Editing a nanobody against acyl carrier protein

The target is acyl carrier protein from Enterobacteriaceae: MPPSLAEVIHLIRSRCDGAPGFITTETRLVSGLGFCSDDMEELLHEAEWRFGVRFPSDENALRELFTLRPHEYLLTPQESQPLSPAWVLCRLRGAPLPVQADISVGDFFRGLTALCLKGGEM

The starting binder is a nanobody, numbered sequentially along its chain: QGQLVESGGGLVQPGGSLRLSCADAGDTFSHAVMAWYRQAPGKERELVARIYPSGYIKYADFVKGRFTISRDNAKSTLYLQMNSLKPEDTAMYYCARDERPDPDLIYWGQGTRVTVSA

Predicted starting complex, target first:
């Protein structure tokens, strides 16, 4: 069963230290709530357990799910580091350099909802 | 409700090791998110490690590879292997069980005391 926005916000709030009193769909997980990559990974696992879904582990599939750009990395921040293989390749090609994705609460909610609907046999 | 019973605490010298156990008498262990928390005198209770039924593990930053959380679903038992213990690890250690649909941790054990003294 797809979660409500309120349920998703409650889940996100439960994983914040000193969370702001007001979270909106526009609140950013990394820059707004201080999530590091470990926090993002745990959030995905918590949502899987809570809502009975499975997020893809592949960064390309995650980019499709969350409508990310090709140079954005959700769970593998080492790929956004200077001199990583991805960073070097982008530099050589003159492409945008890899960066850590900073999705909003709304982006997370939409992606989670899409997984819930796709796996409707859950 | 379900009972969580911690054991394995004690007095140990700095650099020593202890293995904590948490026996769960309930029948929901294998489906639950399990965790260890600790509380030092005068401090707030803080997460040490959390382990999901999927096998995913989150460690607090202060662990730095010194502790290992594990679970044995056949024995309904949660473990915390603590190595390279420091005086600042002195605290009461609590087992916690989280069951869906409630996202908050619901059930706490009584705790087991760990003392690391020079």
């Amino acid at each position: 069963m797809p979660p409500s926005l309120a349920e998703v916000i409650h889940l996100i709030r439960s994983r914040c230290d000193g969370a702001p009193g007001f979270i909106t769909t526009e609140t950013r997980l990394v820059s707004g709530l201080g999530f590091c990559s470990d926090d993002m990974e745990e959030l995905l696992h918590e949502a899987e357990w809570r809502f009975g879904v499975r997020f893809p582990s592949d960064e390309n599939a995650l980019r499709e799910l969350f409508t990310l750009r090709p140079h954005e990395y959700l769970l593998t921040p080492q790929e956004s580091q200077p001199l990583s293989p991805a960073w070097v390749l982008c530099r050589l090609r003159g492409a945008p350099l890899p960066v850590q994705a900073d999705i909003s609460v709304g982006d997370f909610f939409r992606g989670l909802t899409a997984l819930c609907l796709k796996g409707g046999e859950m | 409700q379900g009972q969580l019973v911690e054991s394995g605490g004690g007095l140990v010298q700095p650099g020593g090791s202890l293995r904590l156990s948490c026996a769960d008498a309930g029948d929901t262990f294998s489906h639950a998110v399990m965790a260890w928390y600790r509380q030092a005198p005068g401090k707030e209770r803080e997460l040490v490690a959390r382990i999901y039924p999927s096998g995913y593990i989150k460690y607090a930053d202060f662990v730095k590879g010194r502790f290992t959380i594990s679970r044995d679903n056949a024995k309904s038992t949660l473990y915390l292997q603590m190595n390279s213990l420091k005086p600042e690890d002195t605290a009461m250690y609590y087992c916690a069980r989280d069951e869906r649909p409630d996202p908050d941790l619901i059930y706490w054990g009584q705790g087991t005391r760990v003392t690391v003294s020079a």

All structures and effects on binding here are computed predictions, plausible but not measured.

Round 1. Problem: In which direction does K58R, in the binder's CDR2, push predicted binding?

Solution: Upward, by a large margin. The lysine forms salt bridges with target D39 and E42 and rests against E42. Arginine keeps those bridges and also lies against target D38 and D39. Its broad, flat guanidinium group probably covers this acidic helical patch better than lysine's small amine, even though binder D61, in the framework, now sits near the like charge of target D38. K58R enters the working design.

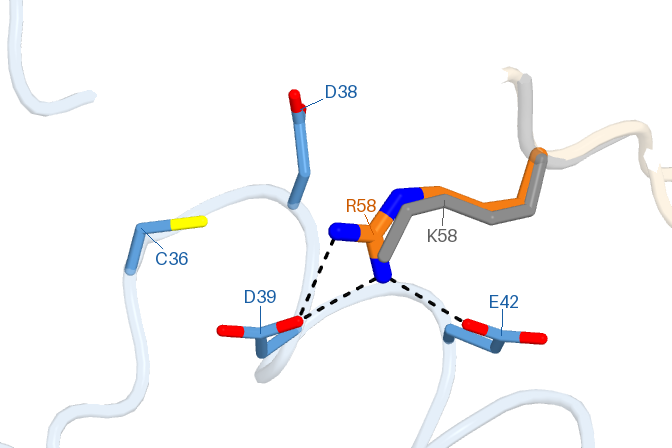
K58R, with the old side chain in gray, the new one in orange and target C36, D38, D39 and E42 in blue. Here and below, any dashes link polar atoms that lie close in one sampled model; some don't hold up in repeat predictions, and the text doesn't count them.

Round 2. Problem: Would the variant with E99D in CDR3 bind the target more weakly than the working design, or more strongly?

Solution: Probably neither; the two are predicted to be roughly equal. Glutamate only grazes target W49, and so does the shorter aspartate, which has the same charge. The working design keeps E99.

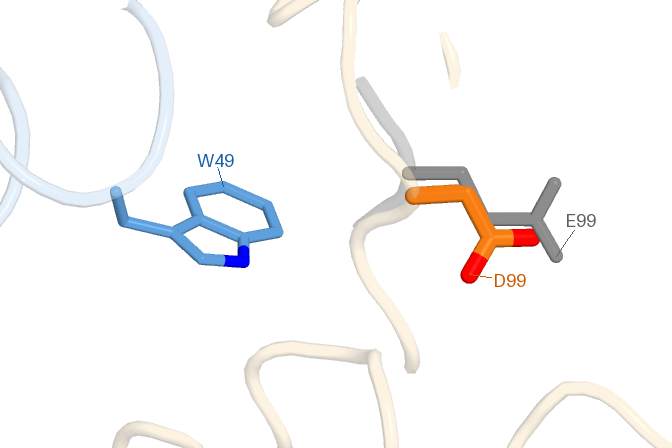
Binder edit E99D beside target W49.

Round 3. Problem: Which better describes the variant with R50K in CDR2: a stronger binder than the working design, or a weaker one?

Solution: A weaker one, by prediction. Either side chain forms a salt bridge with target E42 and sits near the positive target R15, but only arginine packs against R15. Losing that fit may be the cost, and relief of the like-charge approach between binder D61 and target D38 does not make up for it. Binder R50 stays.

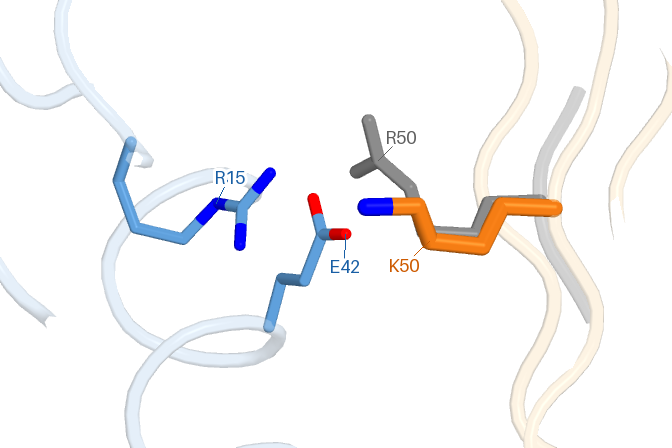
Binder edit R50K with target R15 and E42.

Round 4. Problem: Can the variant with A32N in CDR1 out-bind the working design?

Solution: Yes, it is predicted to. Alanine and asparagine both just brush target W49, so direct contact does not explain the gain. The changes appear in CDR3, where binder E99 and P101 gain backbone hydrogen bonds to target R50 and binder P103 settles against target L11. The asparagine may act indirectly, by adjusting how that loop sits. A32N is carried forward.

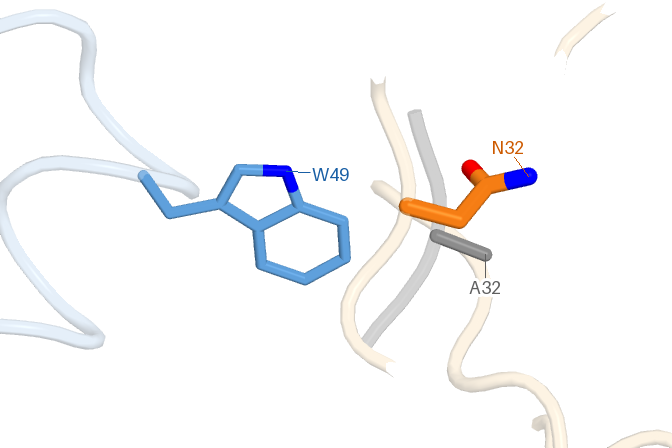
Binder edit A32N beside target W49.

Round 5. Problem: In which direction does R58Y, in CDR2, push modelled binding?

Solution: Steeply downward. Arginine lies across target D38, D39 and E42, pairing its charge with D39 and E42. The tyrosine variant cannot be placed reliably on the target, so its contacts are unknown. A neutral ring cannot form salt bridges, which is a likely reason. The edit is dropped.

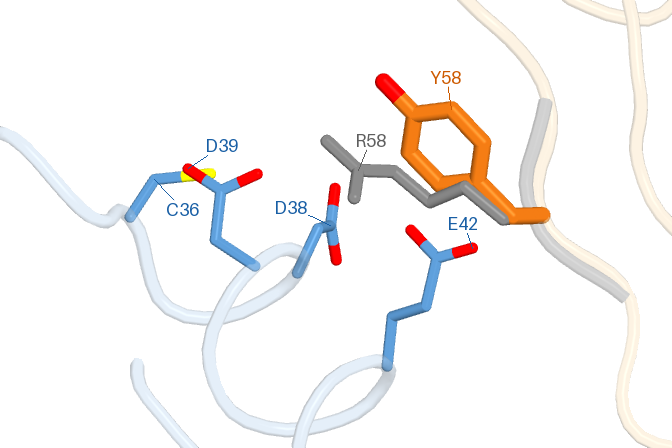
R58Y laid onto the earlier design's pose, with target C36, D38, D39 and E42.

Round 6. Problem: Would the R58T variant bind more weakly than the working design, or more strongly?

Solution: Much more weakly, the prediction says. Again no trustworthy binding arrangement emerges. Threonine is short and uncharged, so it presumably supplies neither arginine's reach nor its attraction to target D39 and E42. Binder R58 remains.

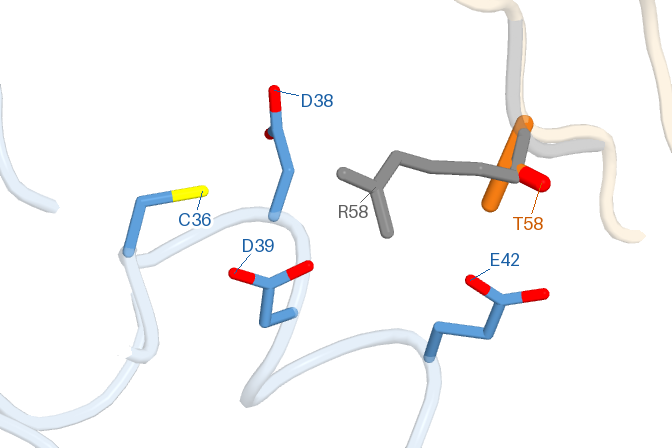
R58T overlaid on the earlier design's pose, with target C36, D38, D39 and E42.

Round 7. Problem: With A32N now present, which better describes the E99D variant: a stronger binder than the working design, or a weaker one?

Solution: A stronger binder, as modelled. Binder residue 99 keeps its backbone hydrogen bond to target R50, while a neighboring backbone bond to that arginine passes from binder P101 to R100. The shorter side chain may let CDR3 settle more favorably. The same edit makes no difference in round 2, which suggests that its value depends on N32. E99D joins the working design.

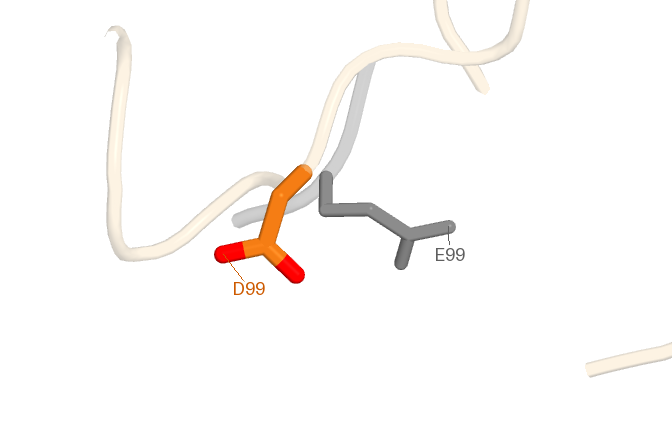
Binder edit E99D, with no target residue close enough to be drawn.

Round 8. Problem: Can the variant with Y56L in CDR2 out-bind the working design?

Solution: No, it is predicted to fall far short. The tyrosine lies against target E41, E42 and H45 on a helical surface, whereas the leucine variant has no dependable placement. A branched aliphatic side chain is probably a poor substitute for a broad ring on this polar patch. The edit is set aside.

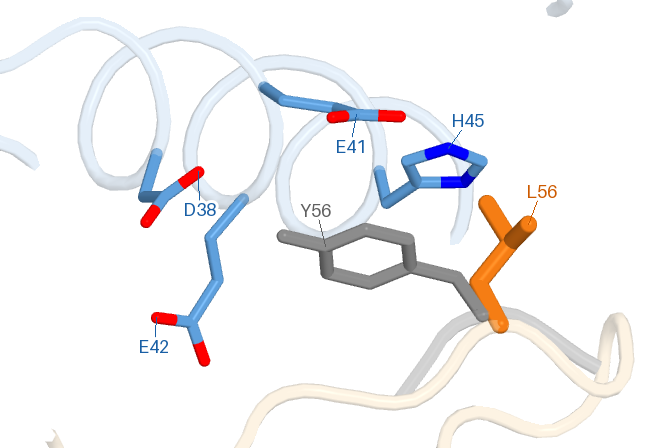
Y56L laid onto the earlier design's pose, with target D38, E41, E42 and H45.

Round 9. Problem: In which direction does Y56H push computed binding?

Solution: Far downward. Histidine keeps a flat ring where tyrosine meets target E41, E42 and H45, yet how this variant would sit is uncertain. Taken with leucine, it suggests that neither hydrophobicity nor a small aromatic ring is enough, and that tyrosine's size or hydroxyl matters. Binder Y56 stays.

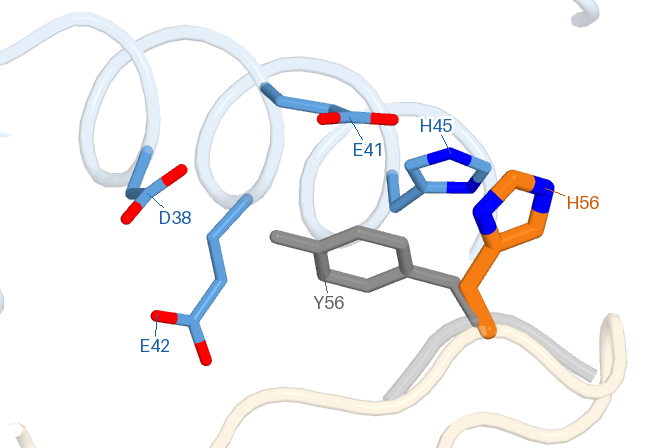
Y56H overlaid on the earlier design's pose, with target D38, E41, E42 and H45.

Round 10. Problem: Would the variant with D98G in CDR3 bind more weakly than the working design, or more strongly?

Solution: Far more weakly, by prediction. Although it is near the negative target E46, the aspartate forms a salt bridge with target R15 and leans on W49. Glycine holds no steady contact, and the binder shifts. Binder R58 loses its packing against target D39, while binder D99 and R100 lose hydrogen bonds to target R50 and W49, respectively. D98 appears to anchor the loop, and it is kept.

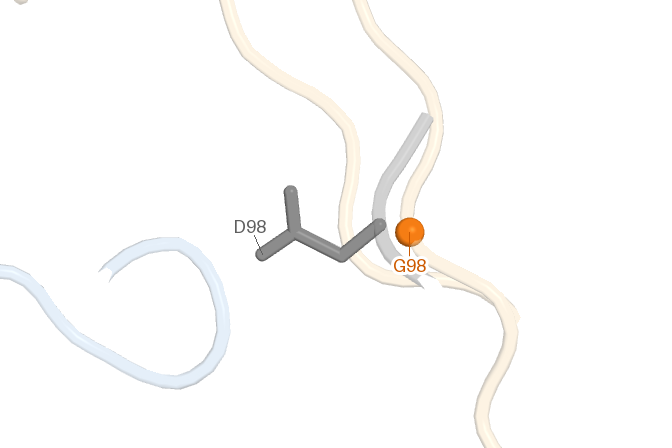
D98G, with the old binder laid onto the new pose and no target residue close enough to be drawn.

Round 11. Problem: Which better describes the variant with R100I in CDR3: a stronger binder than the working design, or a weaker one?

Solution: A much weaker one, as computed. Arginine packs against target W49 and R50, hydrogen bonds to the backbone of W49 and makes a backbone bond to R50. Isoleucine retains only the W49 packing. Binder D99 also loses its bond to target R50, and binder P103 leaves target L11 and S14. A new hydrogen bond from binder Y52 to target R15 does not compensate. Arginine's polar tip probably helps seat CDR3, and R100 stays.

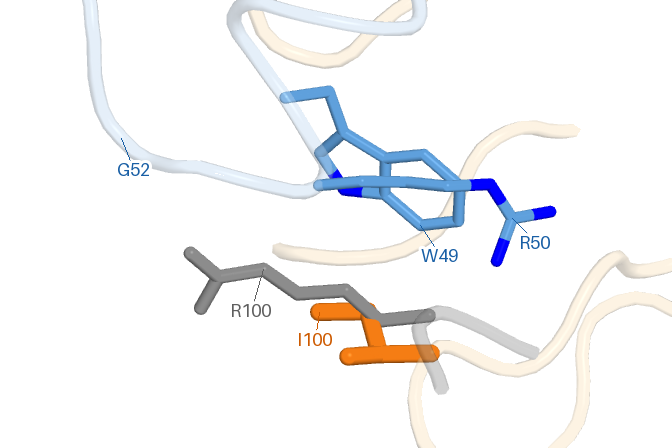
Binder edit R100I with target W49, R50 and G52.

Round 12. Problem: Can the variant with R50E in CDR2 out-bind the working design?

Solution: No, its expected binding is far weaker. Reversing the charge could in principle suit nearby target R15, but it gives up the salt bridge to target E42, and no reliable complex is predicted. Repulsion from E42 is a plausible cause. Since lysine also does worse, both charge and shape seem to count. The edit is discarded.

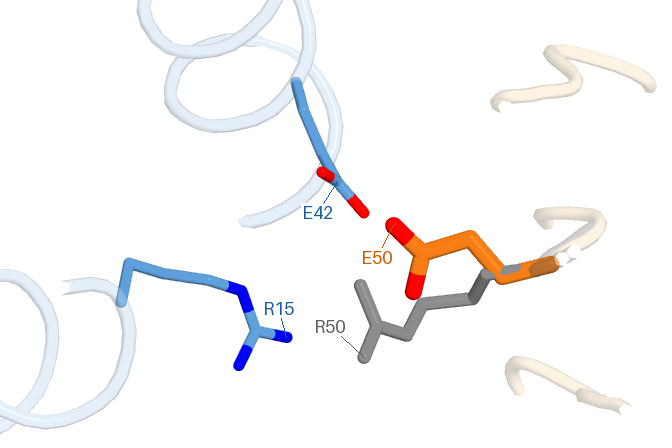
R50E laid onto the earlier design's pose, with target R15 and E42.

Round 13. Problem: In which direction does Y52F, in CDR2, push predicted binding?

Solution: Sharply downward. Tyrosine nestles against target E42, H45 and E46 and hydrogen bonds to E42. Phenylalanine lacks only the hydroxyl, yet the variant finds no convincing position on the target. The hydroxyl's bond may be what makes a ring welcome among these carboxylates. Binder Y52 is retained.

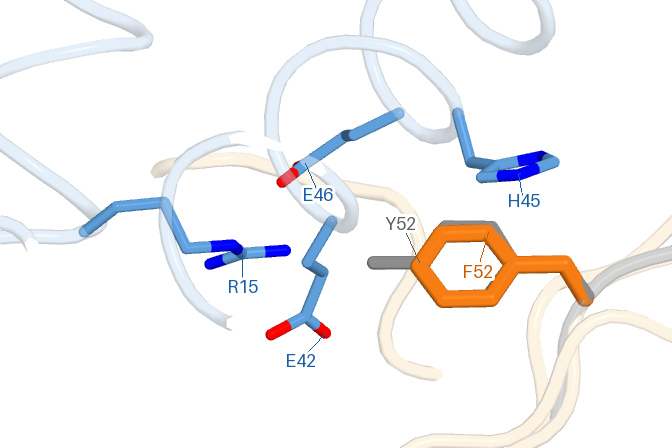
Y52F overlaid on the earlier design's pose, with target R15, E42, H45 and E46.

Round 14. Problem: Would the variant with P53L in CDR2 bind more weakly than the working design, or more strongly?

Solution: Much more weakly, as modelled. Proline rests against target W49, while the leucine variant's placement is too uncertain to show contacts. Leucine is also nonpolar, so the loss may come from its extra bulk or from freeing a backbone that proline holds in shape. Binder P53 stays.

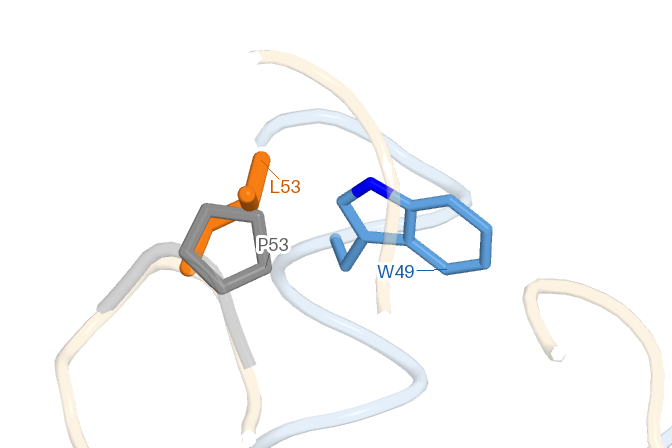
P53L laid onto the earlier design's pose, with target W49.

Round 15. Problem: Which better describes the variant with R58K in CDR2: a stronger binder than the working design, or a weaker one?

Solution: A far weaker one, by prediction. Lysine preserves the salt bridges to target D39 and E42 and the packing against D38 and E42, losing only the packing against D39. That is a small visible change for so large a drop, but it agrees with round 1: arginine's shape seems to add something beyond charge. The working design keeps R58.

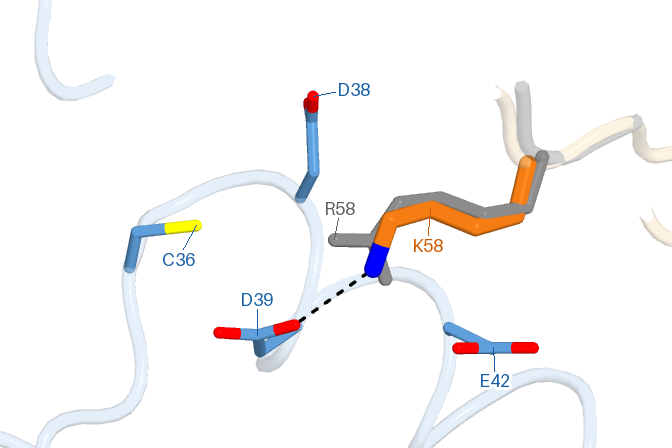
Binder edit R58K with target C36, D38, D39 and E42.

Round 16. Problem: Can the variant with Y52G in CDR2 out-bind the working design?

Solution: No, its computed binding falls far short. The hydrogen bond to target E42 and the packing against E42, H45 and E46 all disappear. The binder sits differently, with the glycine merely skimming target R50. Together with Y52F, this suggests that the complete tyrosine helps orient the binder. The edit is not kept.

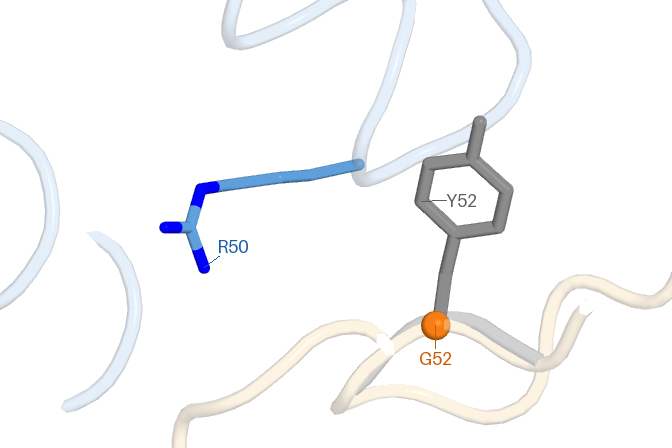
Y52G, with the old binder laid onto the new pose and target R50 drawn.

Round 17. Problem: In which direction does D98E, in CDR3, push predicted binding?

Solution: Neither way; it stays about level. Like aspartate, glutamate forms a salt bridge with target R15, leans on target W49 and lies near the like charge of target E46. The longer side chain adds a salt bridge to target R50, but binder P103 loses its contact with target L11, and these changes may cancel. The working design keeps D98.

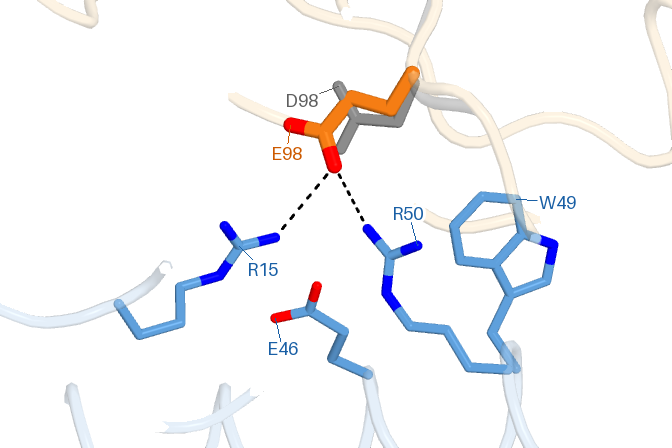
Binder edit D98E with target R15, E46, W49 and R50.

The best design overall carries A32N, K58R and E99D: QGQLVESGGGLVQPGGSLRLSCADAGDTFSHNVMAWYRQAPGKERELVARIYPSGYIRYADFVKGRFTISRDNAKSTLYLQMNSLKPEDTAMYYCARDDRPDPDLIYWGQGTRVTVSA

It is predicted to bind far better than the starting design, with moderate confidence in the modelled interface.

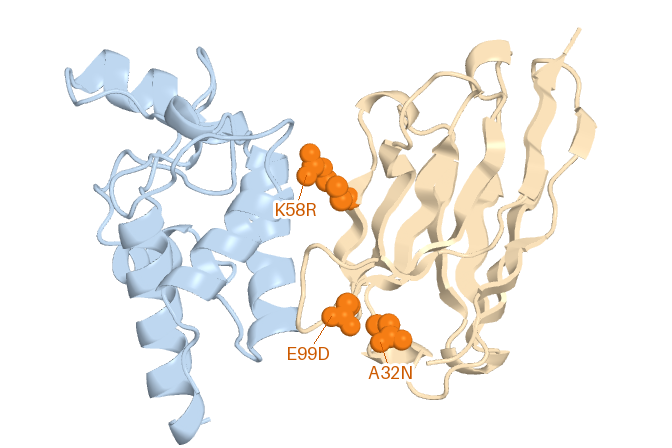
The whole final complex, with the target in pale blue, the binder in pale orange and the side chains changed by A32N, K58R and E99D as orange spheres.

Against the target's acidic helical surface from D38 to E46, the predictions favor arginines and tyrosines in CDR2. Binder R58 covers target D38, D39 and E42, and binder R50 also pairs with E42. Binder Y52 offers both a ring and a hydrogen-bonding hydroxyl, Y56 lies against target E41, E42 and H45, and the compact P53 meets target W49.

In CDR3, they favor an acidic side chain of either length at binder position 98 to pair with target R15, and arginine at 100 to engage target W49 and R50. Asparagine at binder position 32, and aspartate at 99 once N32 is present, seem to help indirectly through the seating of this loop. The predictions argue against stripping the side chain from binder position 52 or 98, removing the positive charge at 58 or 100, reversing it at 50, or placing leucine at 53 or 56. They also disfavor several conservative swaps: lysine at 50 or 58, phenylalanine at 52 and histidine at 56.